User: The target is a DUF1307 domain-containing protein from Erysipelotrichaceae: MKKLLAGALIALTLCGCGSKAVETKTATCTNTTKQNGLTMDITTKYDYQDKTVVKQTQDAVITAKDKENYDFAKKYMESANMKDSTKDMKGVTYELKYDEEKLQVSEIMSIDFTKISADDYNTVTNGQANIDGKRFKIDLDKTINGMKASGFKCEL
The starting design is an 80-residue minibinder: GAAEKLLASLAFFFSVFGQNDKRKQKIFIKYLLKNKDEELIKQIEEILKQAEKEPDKYSDNEKKVIEALREALEEYKKAQ

Computed backbone of the complex, before any changes:
Amino acid sequence: MKKLLAGALIALTLCGCGSKAVETKTATCTNTTKQNGLTMDITTKYDYQDKTVVKQTQDAVITAKDKENYDFAKKYMESANMKDSTKDMKGVTYELKYDEEKLQVSEIMSIDFTKISADDYNTVTNGQANIDGKRFKIDLDKTINGMKASGFKCEL
Amino acid sequence: GAAEKLLASLAFFFSVFGQNDKRKQKIFIKYLLKNKDEELIKQIEEILKQAEKEPDKYSDNEKKVIEALREALEEYKKAQ
């Protein structure tokens, strides 16, 4: 039985690549959940070359219906802020943003898979990736299928 | 269904935001429950029922979220 955690199924391959130019394309996966005055919109974009994911960008947005829900979401997200834990990771960018007019808290994280270490990737996935090795490749088809199994809508 | 989507969304939310702490998960879940959303309560109860039937279906992280849901719902009901 497949278990989908953090929205990514990790497939490791060792690939010897030619030196020809390869076009980068983007797949987009989205999920929206509404719960008691909070709307949680998650958009994950996968940049890929052939069948290998080379970059992941995740935009997670909490929109609150009122100030009380916004204040809670802001405090909650501040307690989960990953800026310090990711600041020294190669290939990782992290930003937490607040919009007081729209009552939105946005978390944006990108991972460059050509730069991030396996250890760092295991850390940002809370151990769910469990990758052992120096270099790894993320399979596009397995990643997209895992996201769909989690209820995400994906467009390539 | 809806209960399956809720569990997946919460597990994903907590993994994204670094919240692998049951205490923090319960705080968030209790906040969702504060408005007495009967549909949310029903979905949580369905998740708990499904987890009893098929405990081996779930990952360790999903099991942690399921336990946080169970405890948060119990504590919410006692406070009513």
Where do they meet?

Model: The site spans target strands, helices and connecting loops. F12 and F13 in the binder's first helix lie against target side chains including I42, F152, M40 and I62. The following loop places binder F17 against target A60 and M77. From the second helix, binder I27, F28 and Y31 gather around target F72, while binder K34 pairs with target E68. All structures and effects discussed here are predictions from a structural model, plausible but untested by experiment.

User: With the starting design as the reference, what does K to L at position 24 do?

Model: The predicted effect is positive, and this design becomes the reference. In the second helix, lysine only grazes target Y76 and S79, whereas leucine rests against both and against A80. A compact nonpolar side chain probably suits this partly hydrophobic helix face better than a charged one. The binder also shifts: its Q19 leaves target Y76 and A80 for N126 and Q128, and its F17 gains a backbone hydrogen bond to Y76.

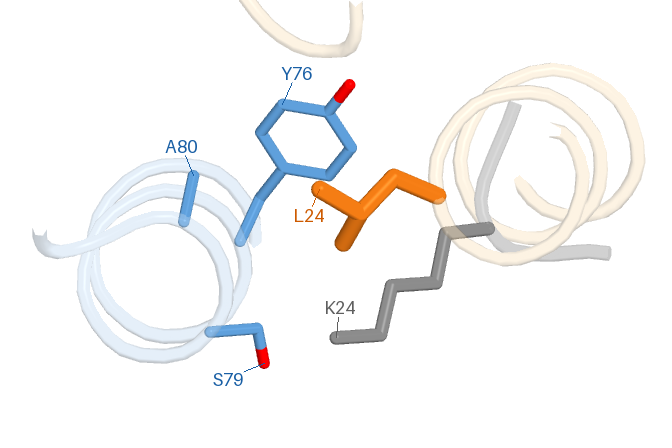
K to L at position 24 near target Y76, S79 and A80, with the old side chain gray, the new one orange and target residues blue. Throughout, dashed lines are the polar contacts of just the one model drawn; only those that persist from model to model count as bonds in the text.

User: What about F to R at position 28?

Model: This design ranks lower than the reference. Phenylalanine, in the second helix, nestles against target L38, F72 and Y76. Arginine touches Y76 and A80 instead, and the binder sits differently. A charged group is probably a poor substitute for a ring in this hydrophobic patch.

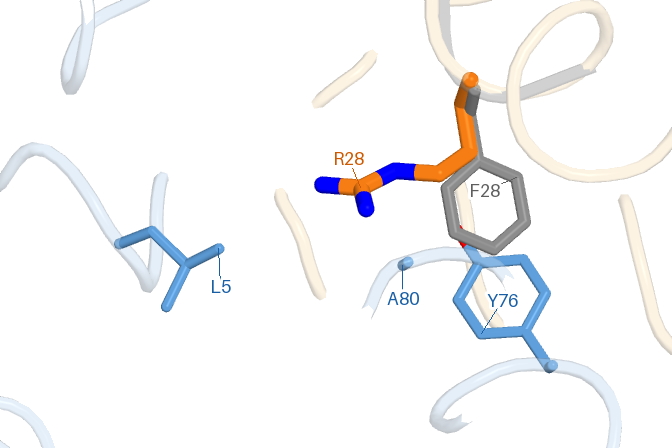
F to R at position 28 near target Y76 and A80, with the old binder laid onto the new pose.

User: And Y to R at position 31?

Model: Predicted binding is much weaker. Tyrosine, further along the same helix, hydrogen-bonds to target N69 and leans on F72. With arginine, the binder cannot be placed reliably. Arginine can donate hydrogen bonds, but may be too flexible to replace a ring that holds its polar group in position.

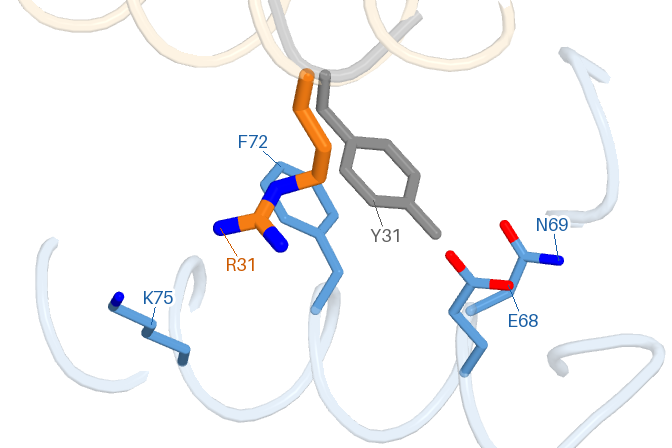
Y to R at position 31 near target N69 and F72, with the variant laid onto the earlier design's pose.

User: How does F to Y at position 14 fare?

Model: It underperforms in silico by a wide margin. This first-helix phenylalanine only brushes target Y76, yet adding a hydroxyl leaves the binder's placement uncertain. So faint a contact does not explain the loss.

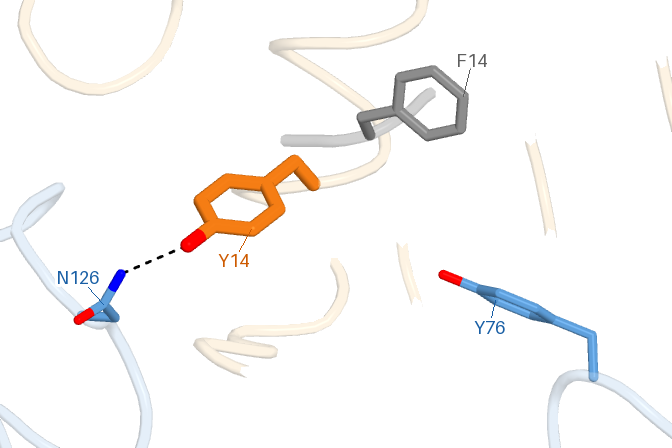
F to Y at position 14, with target Y76 and N126.

User: What follows from L to V at position 6?

Model: The design is predicted to bind far more weakly. Leucine makes only glancing contact with target Q35, and valine yields no dependable arrangement of the complex. The contacts offer no explanation, though valine's lower helix propensity might unsettle the first helix.

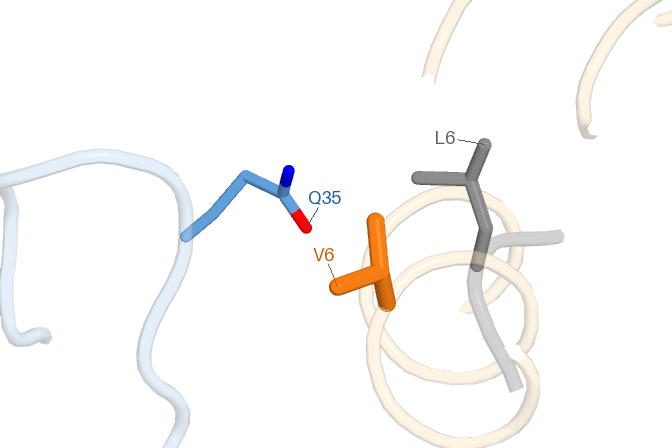
L to V at position 6 near target Q35, with the variant laid onto the earlier design's pose.

User: What happens with Y to F at position 31?

Model: The predicted effect is strongly negative. Phenylalanine keeps the ring that meets target F72 but lacks the hydroxyl for a hydrogen bond to N69, and the binder's position becomes uncertain. This suggests that the hydroxyl helps anchor the second helix.

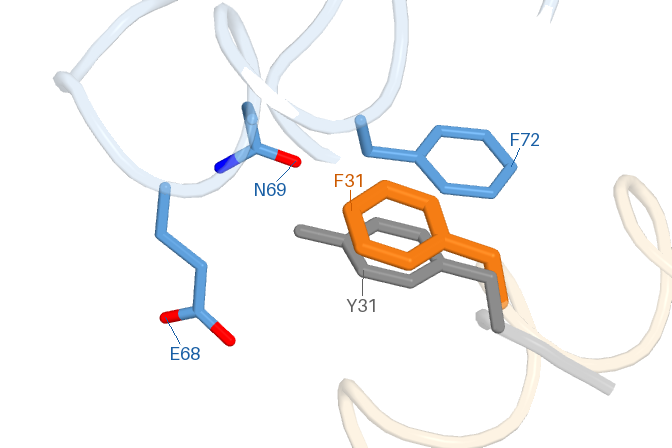
Y to F at position 31, with target E68, N69 and F72.

User: How about Q to R at position 19?

Model: This design outperforms the reference in silico and replaces it, carrying L24 forward with R19. The loop glutamine touches target Q128 and makes a backbone hydrogen bond to N126. Arginine keeps that bond, lies against target M82 and forms a salt bridge with E107. Its length and positive charge probably let it reach an acidic partner that glutamine leaves unused.

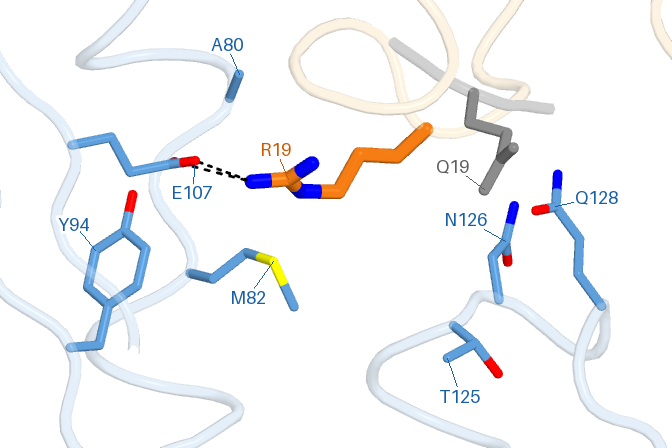
Q to R at position 19, with target M82, E107, N126 and Q128.

User: What does F to M at position 13 do?

Model: Predicted binding is probably weaker, though the difference is uncertain. From the first helix, phenylalanine spans target M40, I62 and Y76, while methionine reaches only M40. Both are hydrophobic, but the broad ring seems to fill this space between strands and helix more fully.

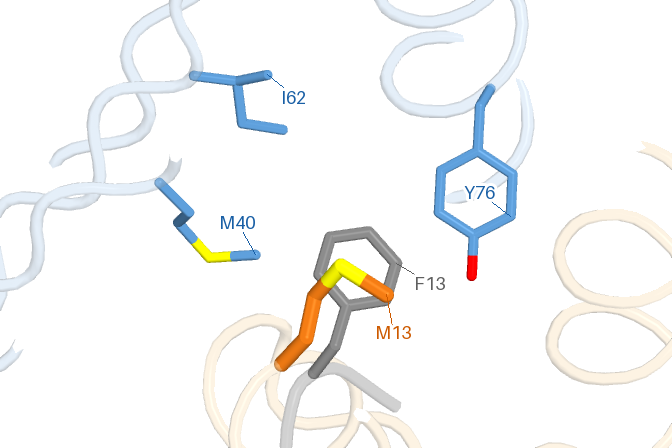
F to M at position 13, with target M40, I62 and Y76.

User: And F to W at position 12?

Model: It ranks lower. Phenylalanine sits against target N31, I42 and F152. Tryptophan keeps F152 but trades the others for M147, suggesting that the larger ring cannot settle against the strands in the same way. Contacts also rearrange along the binder's second helix, where F28, for example, exchanges target L38 for M40.

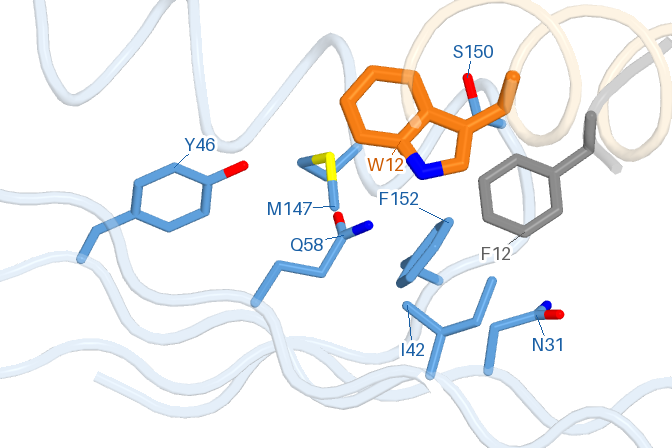
F to W at position 12, with target N31, I42, M147 and F152.

User: What comes of R to V at position 19?

Model: This design is predicted to bind much more weakly. The salt bridge to target E107, the contact with M82 and the backbone hydrogen bond to N126 all disappear. The binder shifts, leaving valine against target Y76. Short and uncharged, valine cannot stand in for arginine, which supports the idea that reach and charge matter here.

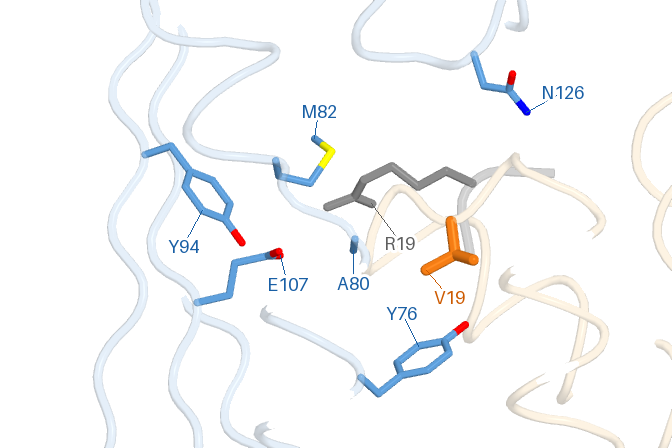
R to V at position 19, with target Y76, M82, E107 and N126.

User: What does Y to F at position 31 do now that the reference has R19?

Model: The predicted effect is negative, though less severe than before. Phenylalanine preserves the close contact with target N69 and F72 but loses the hydrogen bond to N69. R19 may help hold the binder in place, yet the hydroxyl still appears useful.

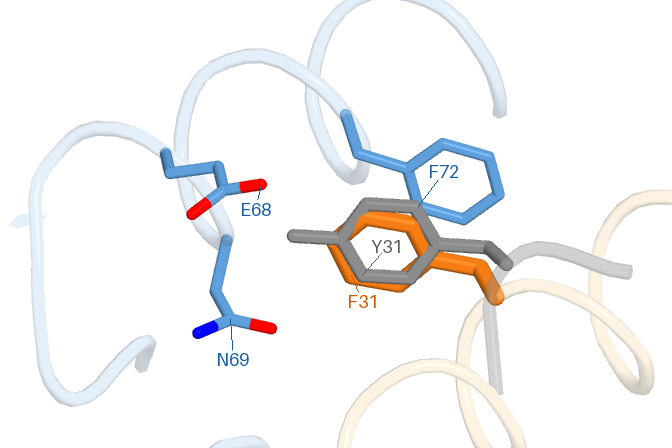
Y to F at position 31, with target E68, N69 and F72.

User: And Y to V at position 31?

Model: It ranks far lower. Valine offers neither a ring for target F72 nor a polar group for N69, and no reliable binding arrangement emerges. It is probably too short to cover tyrosine's footprint.

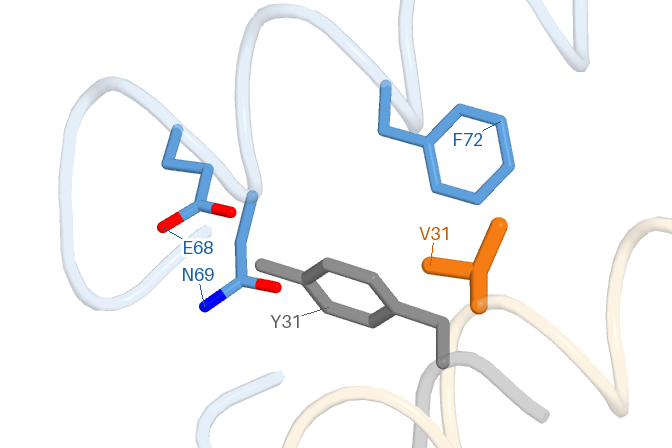
Y to V at position 31, with target E68, N69 and F72.

User: How does N to Y at position 35 compare?

Model: It underperforms the reference in silico. Near the end of the second helix, asparagine skims target N36, and tyrosine skims E68 instead. The added bulk finds no substantial partner, but these light contacts do not account for the decline.

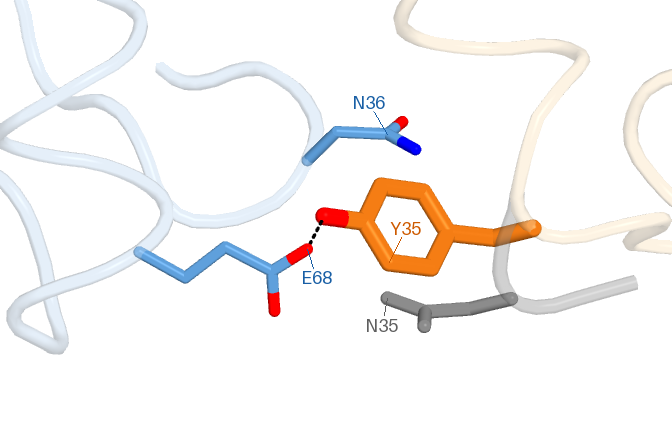
N to Y at position 35, with target N36 and E68.

User: What about K to H at position 34?

Model: Predicted binding is weaker. Lysine forms a salt bridge with target E68, whereas histidine makes no lasting contact and the binder moves. Shorter and mostly neutral at physiological pH, histidine is probably a poor partner for this glutamate.

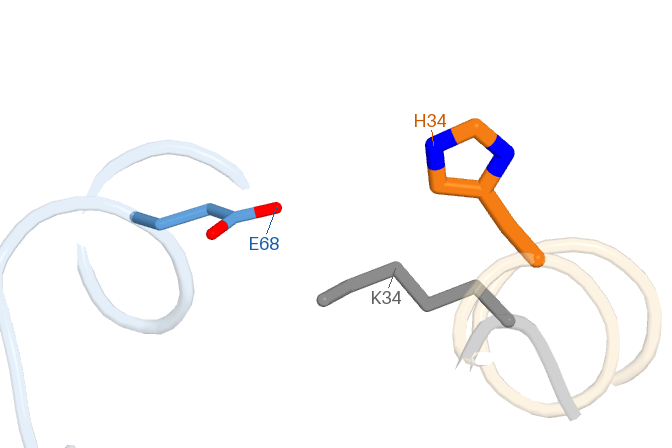
K to H at position 34, with target E68.

User: What is the effect of Y to L at position 31?

Model: The predicted effect is strongly negative. Without tyrosine against target N69 and F72, the binder has no well-defined placement. Leucine is hydrophobic and favors helices, but those qualities apparently cannot replace a flat ring bearing a hydroxyl.

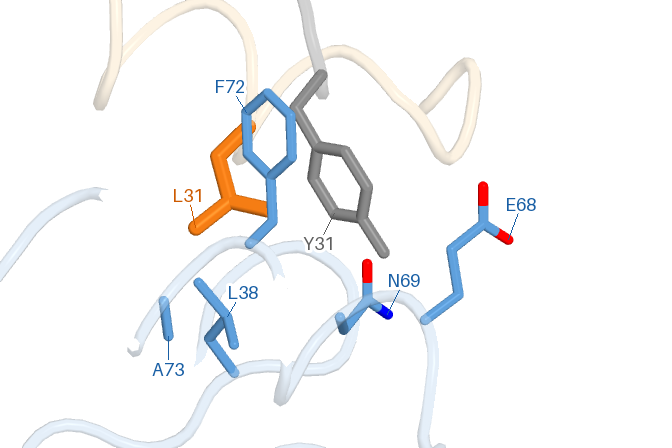
Y to L at position 31, with target L38, N69 and F72.

User: And Y to H at position 31?

Model: This design is predicted to bind more weakly. Histidine retains the hydrogen bond to target N69 and the contact with F72, but fits less closely against N69. The binder shifts: its L24 leaves target S79, its L32 leaves N36, and its N35 gains a hydrogen bond to the N36 backbone. A polar ring seems to do part of the job, with tyrosine's size giving the better fit.

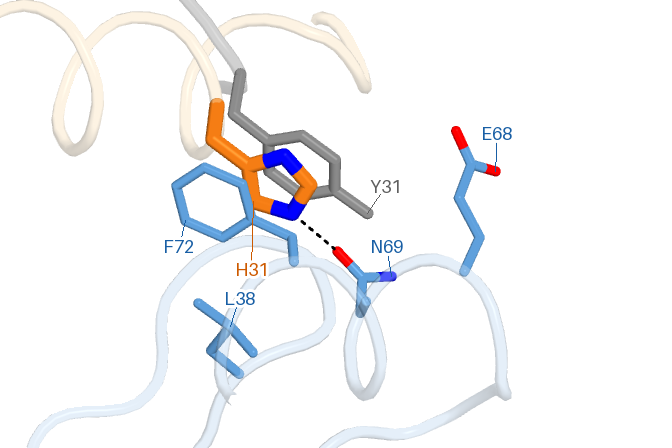
Y to H at position 31, with target L38, N69 and F72.

User: What happens with F to A at position 17?

Model: Predicted binding is much stronger, and this design becomes the reference. The loop phenylalanine lies against target A60 and M77. Alanine instead touches target V124, and their backbones form a hydrogen bond. As the binder shifts, its K5 backbone and S9 hydrogen-bond to target N31, and its A8 meets F152. In exchange, binder L24 loses target S79 and A80, and binder L32 loses N36. Despite its hydrophobic contacts, the bulky ring may have kept the loop and first helix from settling into a better position.

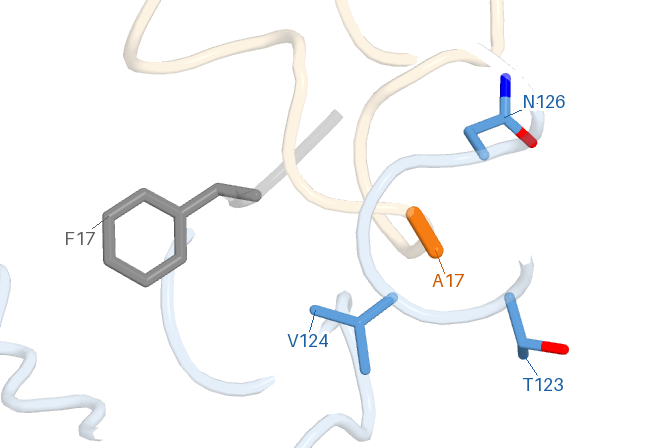
F to A at position 17 near target T123, V124 and N126, with the old binder laid onto the new pose.

User: Which design is best overall?

Model: The one combining K to L at position 24, Q to R at position 19 and F to A at position 17. It ranks far higher than the start, and its interface is predicted with confidence.
Its sequence is: GAAEKLLASLAFFFSVAGRNDKRLQKIFIKYLLKNKDEELIKQIEEILKQAEKEPDKYSDNEKKVIEALREALEEYKKAQ

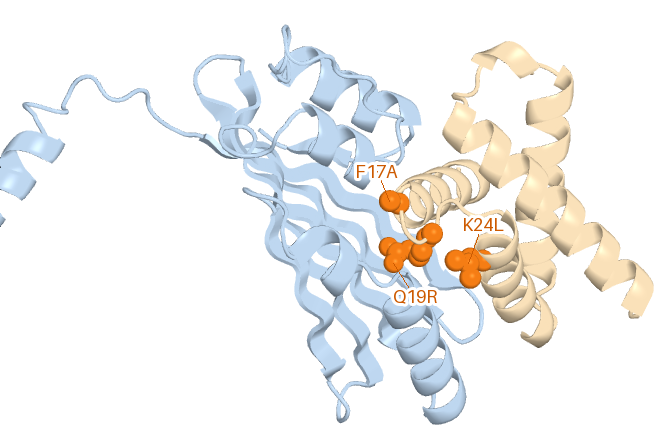
The final complex, with the target pale blue, the binder pale orange and side chains that differ from the start as orange spheres.

User: What does this target want from a binder?

Model: The predictions favor a core of well-fitted aromatic rings. Binder F12 meets target I42, M147 and F152, while binder F13 and F28 share target M40, I62 and Y76. Tryptophan at 12 and arginine at 28 rank lower, as methionine at 13 probably does. At binder position 31, tyrosine outranks every alternative tried, apparently because it both lies against target F72 and hydrogen-bonds to N69.

Around that core, the predictions favor long, positive side chains: binder R19 for target E107 and binder K34 for target E68. They also prefer a small residue at binder position 17, whose backbone can pair with target V124, and leucine over lysine at 24, beside target Y76.

The changes to avoid, by these predictions, are those that remove the salt bridges, strip the ring or hydroxyl from position 31, or restore the bulky ring at 17. Light contact is no guarantee that a position is free to vary, since the changes tried at binder L6, F14 and N35 all weaken predicted binding.